Q: How can a nanobody hold a patch where greasy and aromatic side chains lie among charges and exposed backbone?

A: It has to cover the nonpolar surface while leaving polar groups a partner or access to water. The target here is a thioredoxin-like fold domain-containing protein from a Candidatus Verstraetearchaeota archaeon, possibly just one domain of it. Every structure and binding effect described is a computational prediction, not a measurement.

Q: These are the sequences, each numbered straight along its chain, without an antibody scheme.

Target: MSGNVKKVLIEVLGYPEDYACLTAYMWINEIKELLESDFNVEVETRFKDIREFKELSEAPAILVNGHVVMKGLPSEAGYYYEVIYGFLKKSLSTS

Starting nanobody: DVQLVESGGGLVQPGGSLRLSCAASESIVSKHLMAWYRQGPGEQRELVAVIIDEDTTSYADSVKGRFTISRDNAKNMVYLLMSNLRPEDTAVYYCNRFLRGPWGQGTQVTVSS

A model of the two together, with the target as the first chain:
Amino acid sequence: MSGNVKKVLIEVLGYPEDYACLTAYMWINEIKELLESDFNVEVETRFKDIREFKELSEAPAILVNGHVVMKGLPSEAGYYYEVIYGFLKKSLSTS
Amino acid sequence: DVQLVESGGGLVQPGGSLRLSCAASESIVSKHLMAWYRQGPGEQRELVAVIIDEDTTSYADSVKGRFTISRDNAKNMVYLLMSNLRPEDTAVYYCNRFLRGPWGQGTQVTVSS
């Protein structure tokens, strides 16, 4: 066993000029440490310009380990946490 | 509590340049989206520039191509390099985390011929 902690990549795809996309990234960064504690993982967060992705048109888009888990900006950060928590609970327990 | 101290403002002629600095009291610069805002006379505070992550920045249309935001994570500093300044850039400039308070006193930039 290598002793490595599992890593999770959360990407926010959006327009860098758009307040909603920046808010999404801000909220993802605010919940990052809670997710790390919940699942005993390292979380890396990245912002990417959605114009570089030809199959995605709705911004912001939230990807966890390459899977789109949510699109749009909800009313509060807690919705992102709930969606990502649910995704990780399923994906980490089945893998 | 987080404290933010802006400096580097002053009186400058149109077309001139200034470099604003922002010192944070805690190691917050690497952990957050950091931004510069400004508030002109009788106006609401507006977002000017954001440093989103290591490779991504964003600017208000009115300053694009003239202003550059940057940071030094080790020194917990944020900077705003302003060039080709115009009278419309006259304002008190504030730095902070994106969409968060509290606010520092700001630094006054006055562009006047």

Where do they meet?

A: The binder's CDR1 and CDR3 face a target helix bearing Tyr19, Leu22, Tyr25 and Met26. Its CDR2 extends to the target's loop residue Pro16 and strand residue Phe47. Each step mutates the binder and is compared with the template, the best design so far.

Q: What comes of valine 50 to proline and aspartate 53 to tyrosine in CDR2, with arginine 100 to threonine in CDR3?

A: Predicted affinity falls sharply, and no reliable pose emerges. In the template, Val50 rests on the target's Leu22, Asp53 hydrogen-bonds to its Phe47 backbone, and Arg100 lies against its Met26 and forms a salt bridge with its Glu30. This step cannot separate the three mutations.

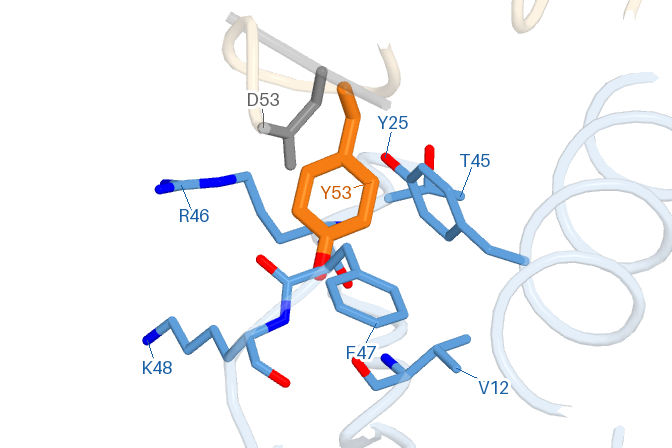
Aspartate 53 to tyrosine, overlaid on the template's pose near the target's Tyr25, Arg46 and Phe47, with the old side chain gray, the new one orange and target residues blue. Only one of the repeated predictions is pictured each time, with dashes for its possible hydrogen bonds; the text follows the consensus of the predictions, so the two can differ.

Q: And isoleucine 52 to phenylalanine, in CDR2?

A: It is a far poorer predicted binder, with no dependable placement. Ile52 nestles among the target's Pro16, Leu22, Tyr25 and Phe47. A rigid ring is probably too bulky for that space, however hydrophobic.

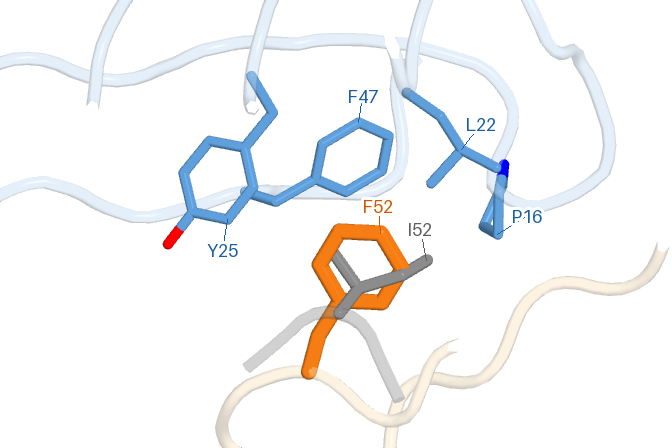
Isoleucine 52 to phenylalanine among the target's Pro16, Leu22, Tyr25 and Phe47.

Q: What about valine 50 to leucine, threonine 57 to tryptophan and phenylalanine 98 to isoleucine?

A: They come out far behind in the prediction, and the pose is uncertain. The binder's Val50 and Phe98 share the target's Leu22, with Phe98 also covering Tyr19 and Met26, while Thr57 only grazes Pro16. Reshaping the packing around Leu22 may be the cost.

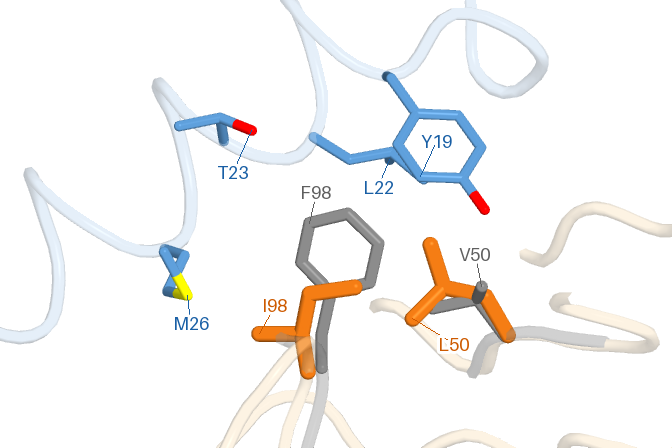
Phenylalanine 98 to isoleucine and valine 50 to leucine, overlaid on the template's pose by the target's Tyr19, Leu22 and Met26.

Q: How does phenylalanine 98 to proline fare?

A: Predicted affinity drops steeply, leaving no trustworthy pose. Proline probably cannot replace the broad ring that this CDR3 residue lays on the target helix, and it also constrains the backbone.

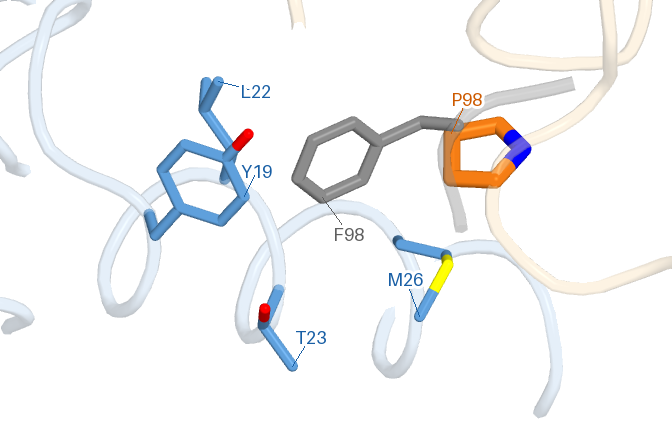
Phenylalanine 98 to proline, overlaid on the template's pose by the target's Tyr19, Leu22 and Met26.

Q: Suppose CDR3 takes phenylalanine 98 to valine, leucine 99 to isoleucine and arginine 100 to histidine.

A: The result is a much poorer predicted binder that cannot be placed with confidence. All three original residues touch the target's Met26. Losing the ring could explain the result, though the other mutations may contribute.

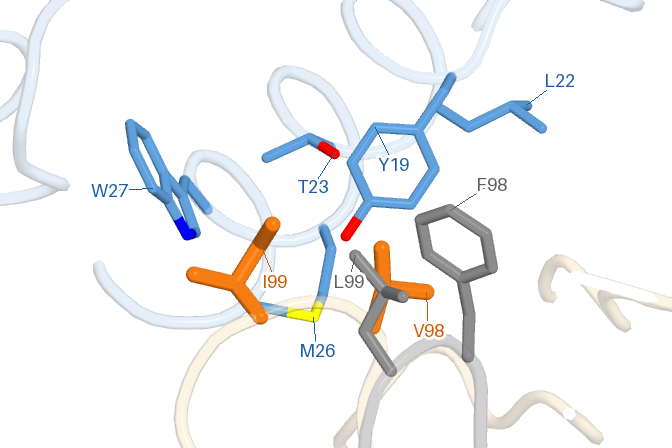
Phenylalanine 98 to valine and leucine 99 to isoleucine near the target's Tyr19, Leu22 and Met26.

Q: What of threonine 56 to phenylalanine, phenylalanine 98 to leucine and arginine 100 to tyrosine?

A: This set lands far behind in the prediction, without a settled pose. Thr56, in CDR2, sits against the target's Pro16 and Phe47, so the mutations disturb both ends of the interface and the cause is unclear.

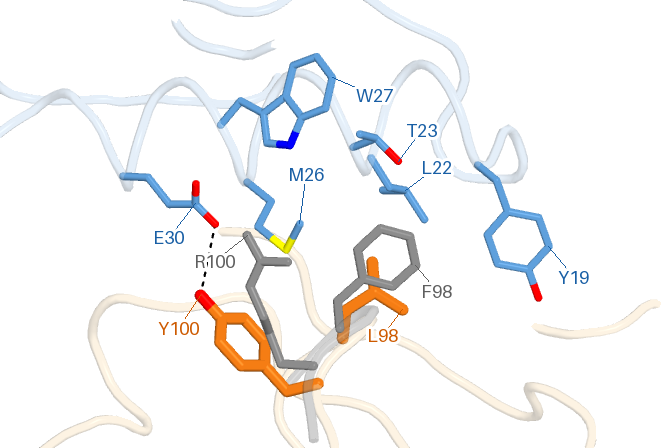
Phenylalanine 98 to leucine and arginine 100 to tyrosine near the target's Leu22, Met26 and Glu30.

Q: And serine 58 to asparagine, in CDR2?

A: Predicted affinity falls a long way, and the docking is unreliable. Ser58 presses on the target's Pro16 and hydrogen-bonds to its backbone. Asparagine can donate a hydrogen bond too, but its longer side chain may not fit so close an approach.

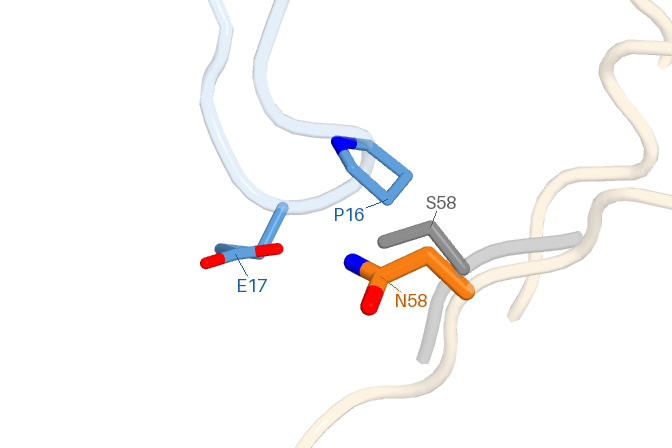
Serine 58 to asparagine beside the target's Pro16 and Glu17.

Q: What does aspartate 53 to methionine do?

A: It makes a far poorer predicted binder, with no convincing pose. Methionine lacks the carboxylate that pairs with the target's Phe47 backbone, which suggests that this polar contact helps position CDR2.

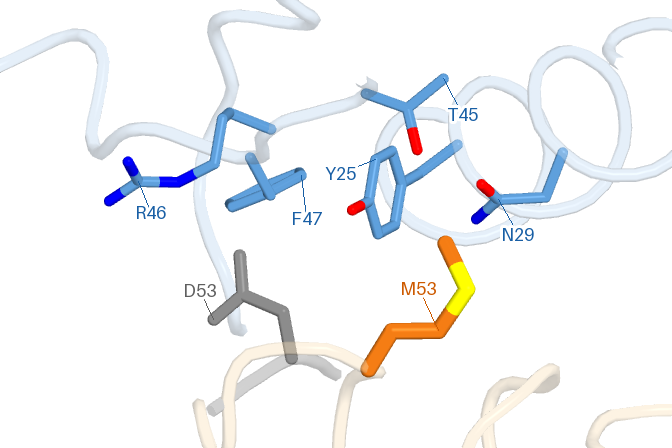
Aspartate 53 to methionine, overlaid on the template's pose near the target's Tyr25, Arg46 and Phe47.

Q: How about isoleucine 52 to tyrosine, aspartate 55 to phenylalanine and phenylalanine 98 to tyrosine?

A: The variant comes out far behind in the prediction, its placement unresolved. The binder's Asp55 has no lasting target contact, whereas Ile52 and Phe98 both do. Tyrosine at 52 may crowd the site, as phenylalanine seems to, but nothing here isolates it.

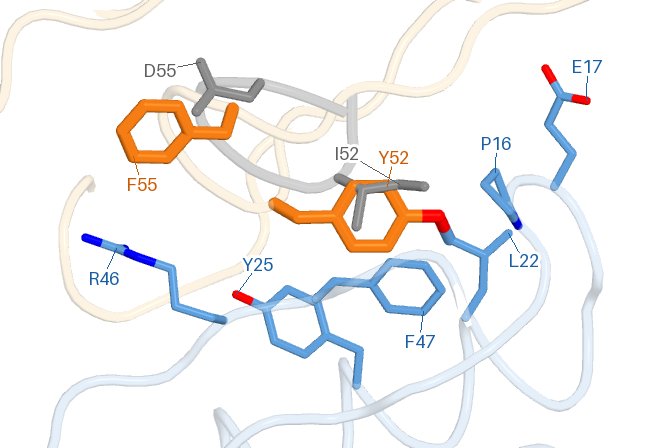
Isoleucine 52 to tyrosine and aspartate 55 to phenylalanine near the target's Pro16, Tyr25, Arg46 and Phe47.

Q: And aspartate 55 to phenylalanine alone?

A: Predicted affinity is about unchanged, so the template stays. Neither side chain at this CDR2 position engages the target steadily, although the binder's Arg100 slips off the target's Met26. The previous loss therefore probably comes from the tyrosines, singly or together.

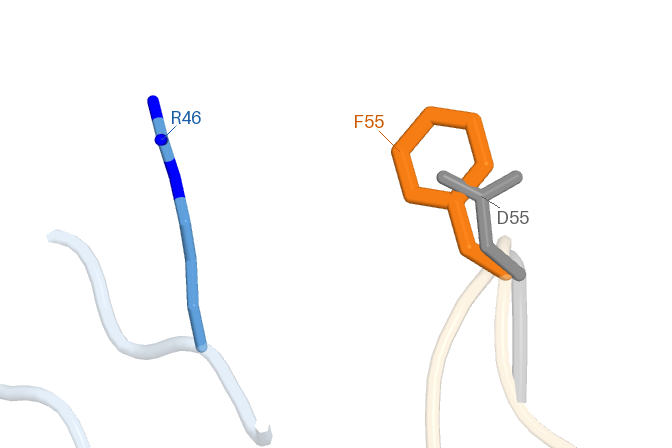
Aspartate 55 to phenylalanine near the target's Arg46.

Q: What about phenylalanine 98 to leucine alone?

A: It is a much poorer predicted binder, again without a firm pose. Leucine keeps the hydrophobicity, so the target's Tyr19 and Leu22 seem to call for the ring's size and flat shape. This mutation could suffice to explain the earlier triple containing it.

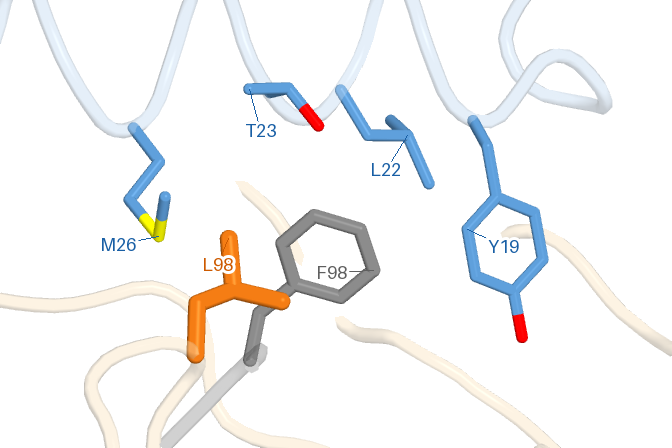
Phenylalanine 98 to leucine, overlaid on the template's pose by the target's Tyr19, Leu22 and Met26.

Q: How does isoleucine 52 to valine do?

A: Predicted affinity falls. Valine still meets the target's Leu22, Tyr25 and Phe47 but, a carbon shorter, no longer reaches Pro16. Taken with the phenylalanine result, this suggests a space that isoleucine just fills.

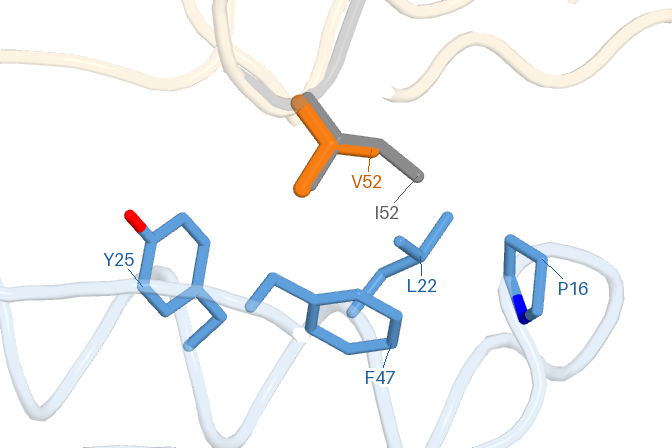
Isoleucine 52 to valine among the target's Pro16, Leu22, Tyr25 and Phe47.

Q: What happens with leucine 33 to isoleucine, threonine 56 to isoleucine and arginine 100 to glycine?

A: This design comes out ahead in the prediction and becomes the template. In CDR1, Ile33 keeps the target's Leu22 and Tyr25 but gives up Met26. Ile56 meets Pro16 and Phe47 as threonine does, with a greasier side chain that may suit them. Gly100 abandons Met26 and the Glu30 salt bridge.

Elsewhere, the binder's Asp53 gains a hydrogen bond to the target's Tyr25, Ser58 gains contact with Glu17, and Phe98 leaves Met26. The grip appears to shift toward CDR2, but no single mutation can be credited.

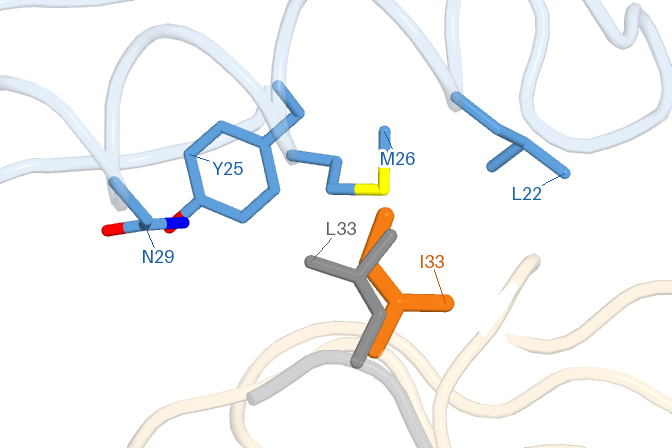
Leucine 33 to isoleucine by the target's Leu22, Tyr25 and Met26.

Q: On this template, what does aspartate 53 to tyrosine do?

A: Predicted affinity plunges, and no credible pose remains. Asp53 now lies against the target's Tyr25 and hydrogen-bonds to it and to the Phe47 backbone. A hydroxyl on a long ring presumably cannot reproduce that compact arrangement.

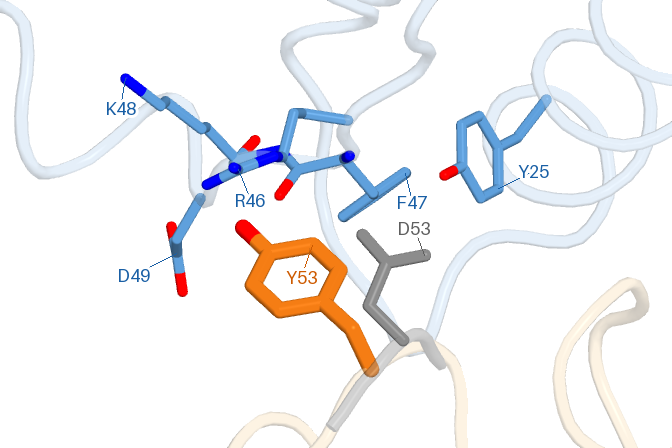
Aspartate 53 to tyrosine, overlaid on the template's pose near the target's Tyr25, Arg46 and Phe47.

Q: And isoleucine 56 to proline?

A: It is a far poorer predicted binder. Proline still touches the target's Pro16 and Phe47, so the contacts do not explain the loss. Strain in the CDR2 backbone is one possibility.

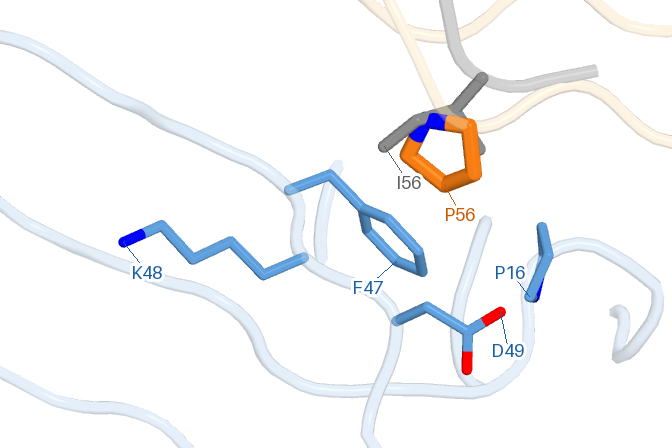
Isoleucine 56 to proline beside the target's Pro16 and Phe47.

Q: What about serine 58 to lysine?

A: That falls far behind in the prediction, with the pose in doubt. The target's nearby Glu17 might attract lysine, but the mutation removes the short hydroxyl that bonds to the Pro16 backbone. As with asparagine, extra length seems to be the problem.

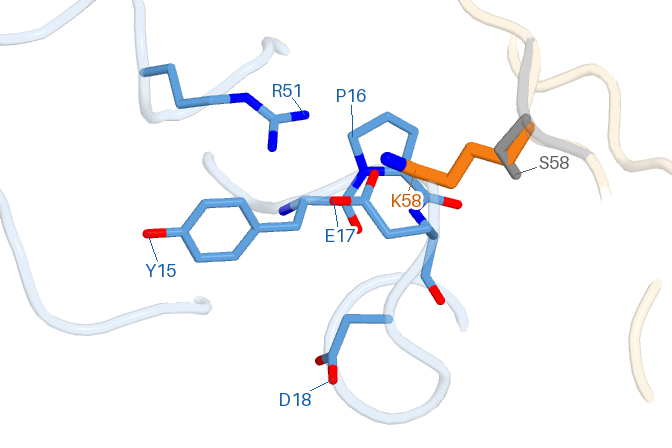
Serine 58 to lysine, overlaid on the template's pose near the target's Pro16, Glu17 and Asp18.

Q: How does leucine 99 to tyrosine turn out?

A: Predicted affinity falls. Leu99 leans on the target's Met26, and tyrosine keeps that contact while adding Thr23. Touching more surface does not help here, perhaps because the bulk hinders CDR3 from seating.

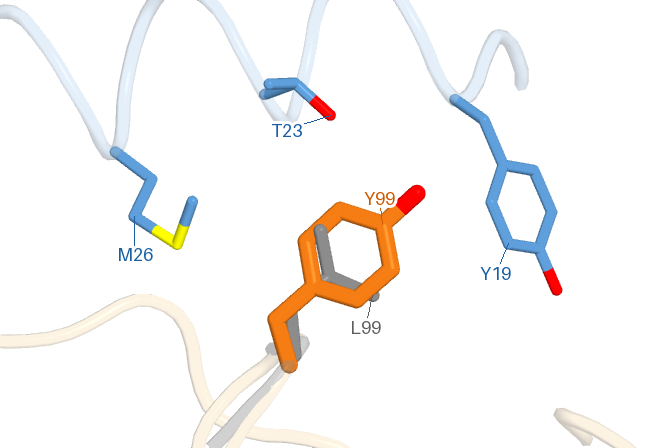
Leucine 99 to tyrosine near the target's Thr23 and Met26.

Q: And aspartate 53 to phenylalanine, isoleucine 56 to phenylalanine and phenylalanine 98 to tryptophan?

A: Together they give a much poorer predicted binder with no secure pose. All enlarge interface side chains, including Phe98, which in this template lies on the target's Tyr19, Leu22 and Thr23. Losing Asp53's hydrogen bonds may be enough, so the other two mutations cannot be judged separately.

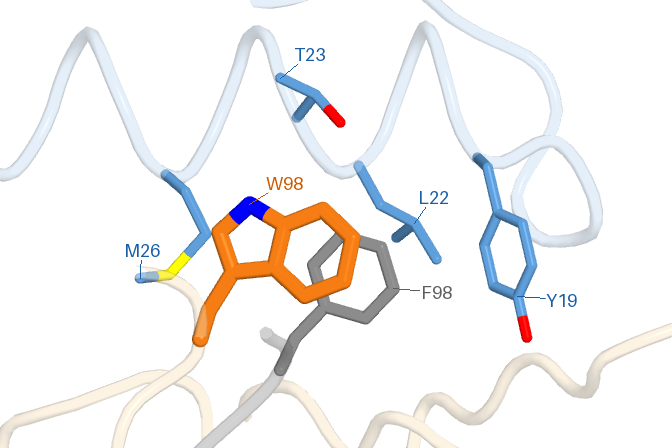
Phenylalanine 98 to tryptophan by the target's Tyr19, Leu22 and Thr23.

Q: What does leucine 99 to glycine do?

A: Predicted affinity rises, making this the template. Glycine only brushes the target's Met26, so added packing at this position is not the explanation. Less bulk or a freer backbone may let the binder's neighboring Phe98 settle, which would also fit the tyrosine result.

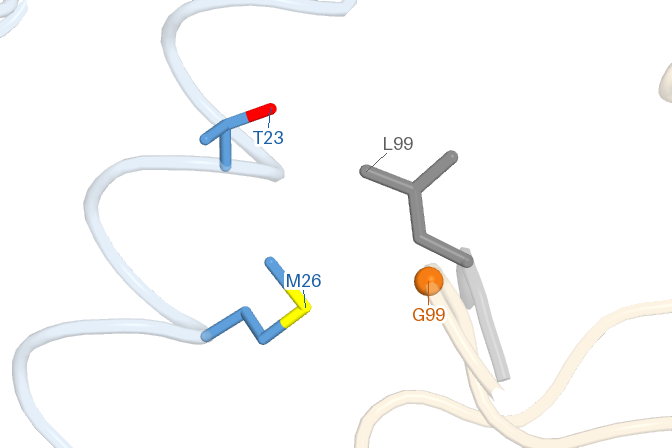
Leucine 99 to glycine near the target's Thr23 and Met26.

Q: Which design is best overall?

A: The one carrying leucine 33 to isoleucine, threonine 56 to isoleucine, leucine 99 to glycine and arginine 100 to glycine. It is a far better predicted binder than the start, though its modelled interface is only moderately confident.

Final nanobody: DVQLVESGGGLVQPGGSLRLSCAASESIVSKHIMAWYRQGPGEQRELVAVIIDEDITSYADSVKGRFTISRDNAKNMVYLLMSNLRPEDTAVYYCNRFGGGPWGQGTQVTVSS

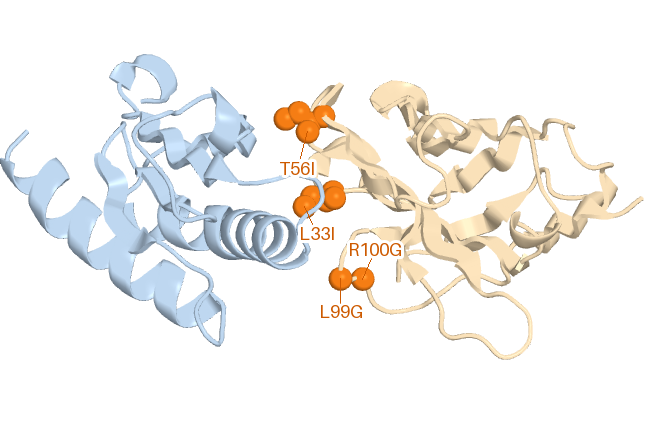
The final complex, with the target pale blue, the binder pale orange and side chains that differ from the start as orange spheres.

Q: What does this target want from a binder?

A: The predictions favor closely fitted hydrophobic side chains: isoleucine at binder position 52, amid the target's Pro16, Leu22, Tyr25 and Phe47, and phenylalanine at 98, over its Tyr19, Leu22 and Thr23. The binder's Ile33, Val50 and Ile56 complete that surface, though their individual merits are less certain. Short polar residues are favored beside it, with Asp53 bonding to the target's Tyr25 and Phe47 backbone, and Ser58 to its Pro16 backbone.

The predictions argue against resizing 52, removing the ring at 98, lengthening 53 or 58, and placing proline at 56. They favor glycine over bulk at 99, and the best design does without close packing on the target's Met26 or a salt bridge to its Glu30.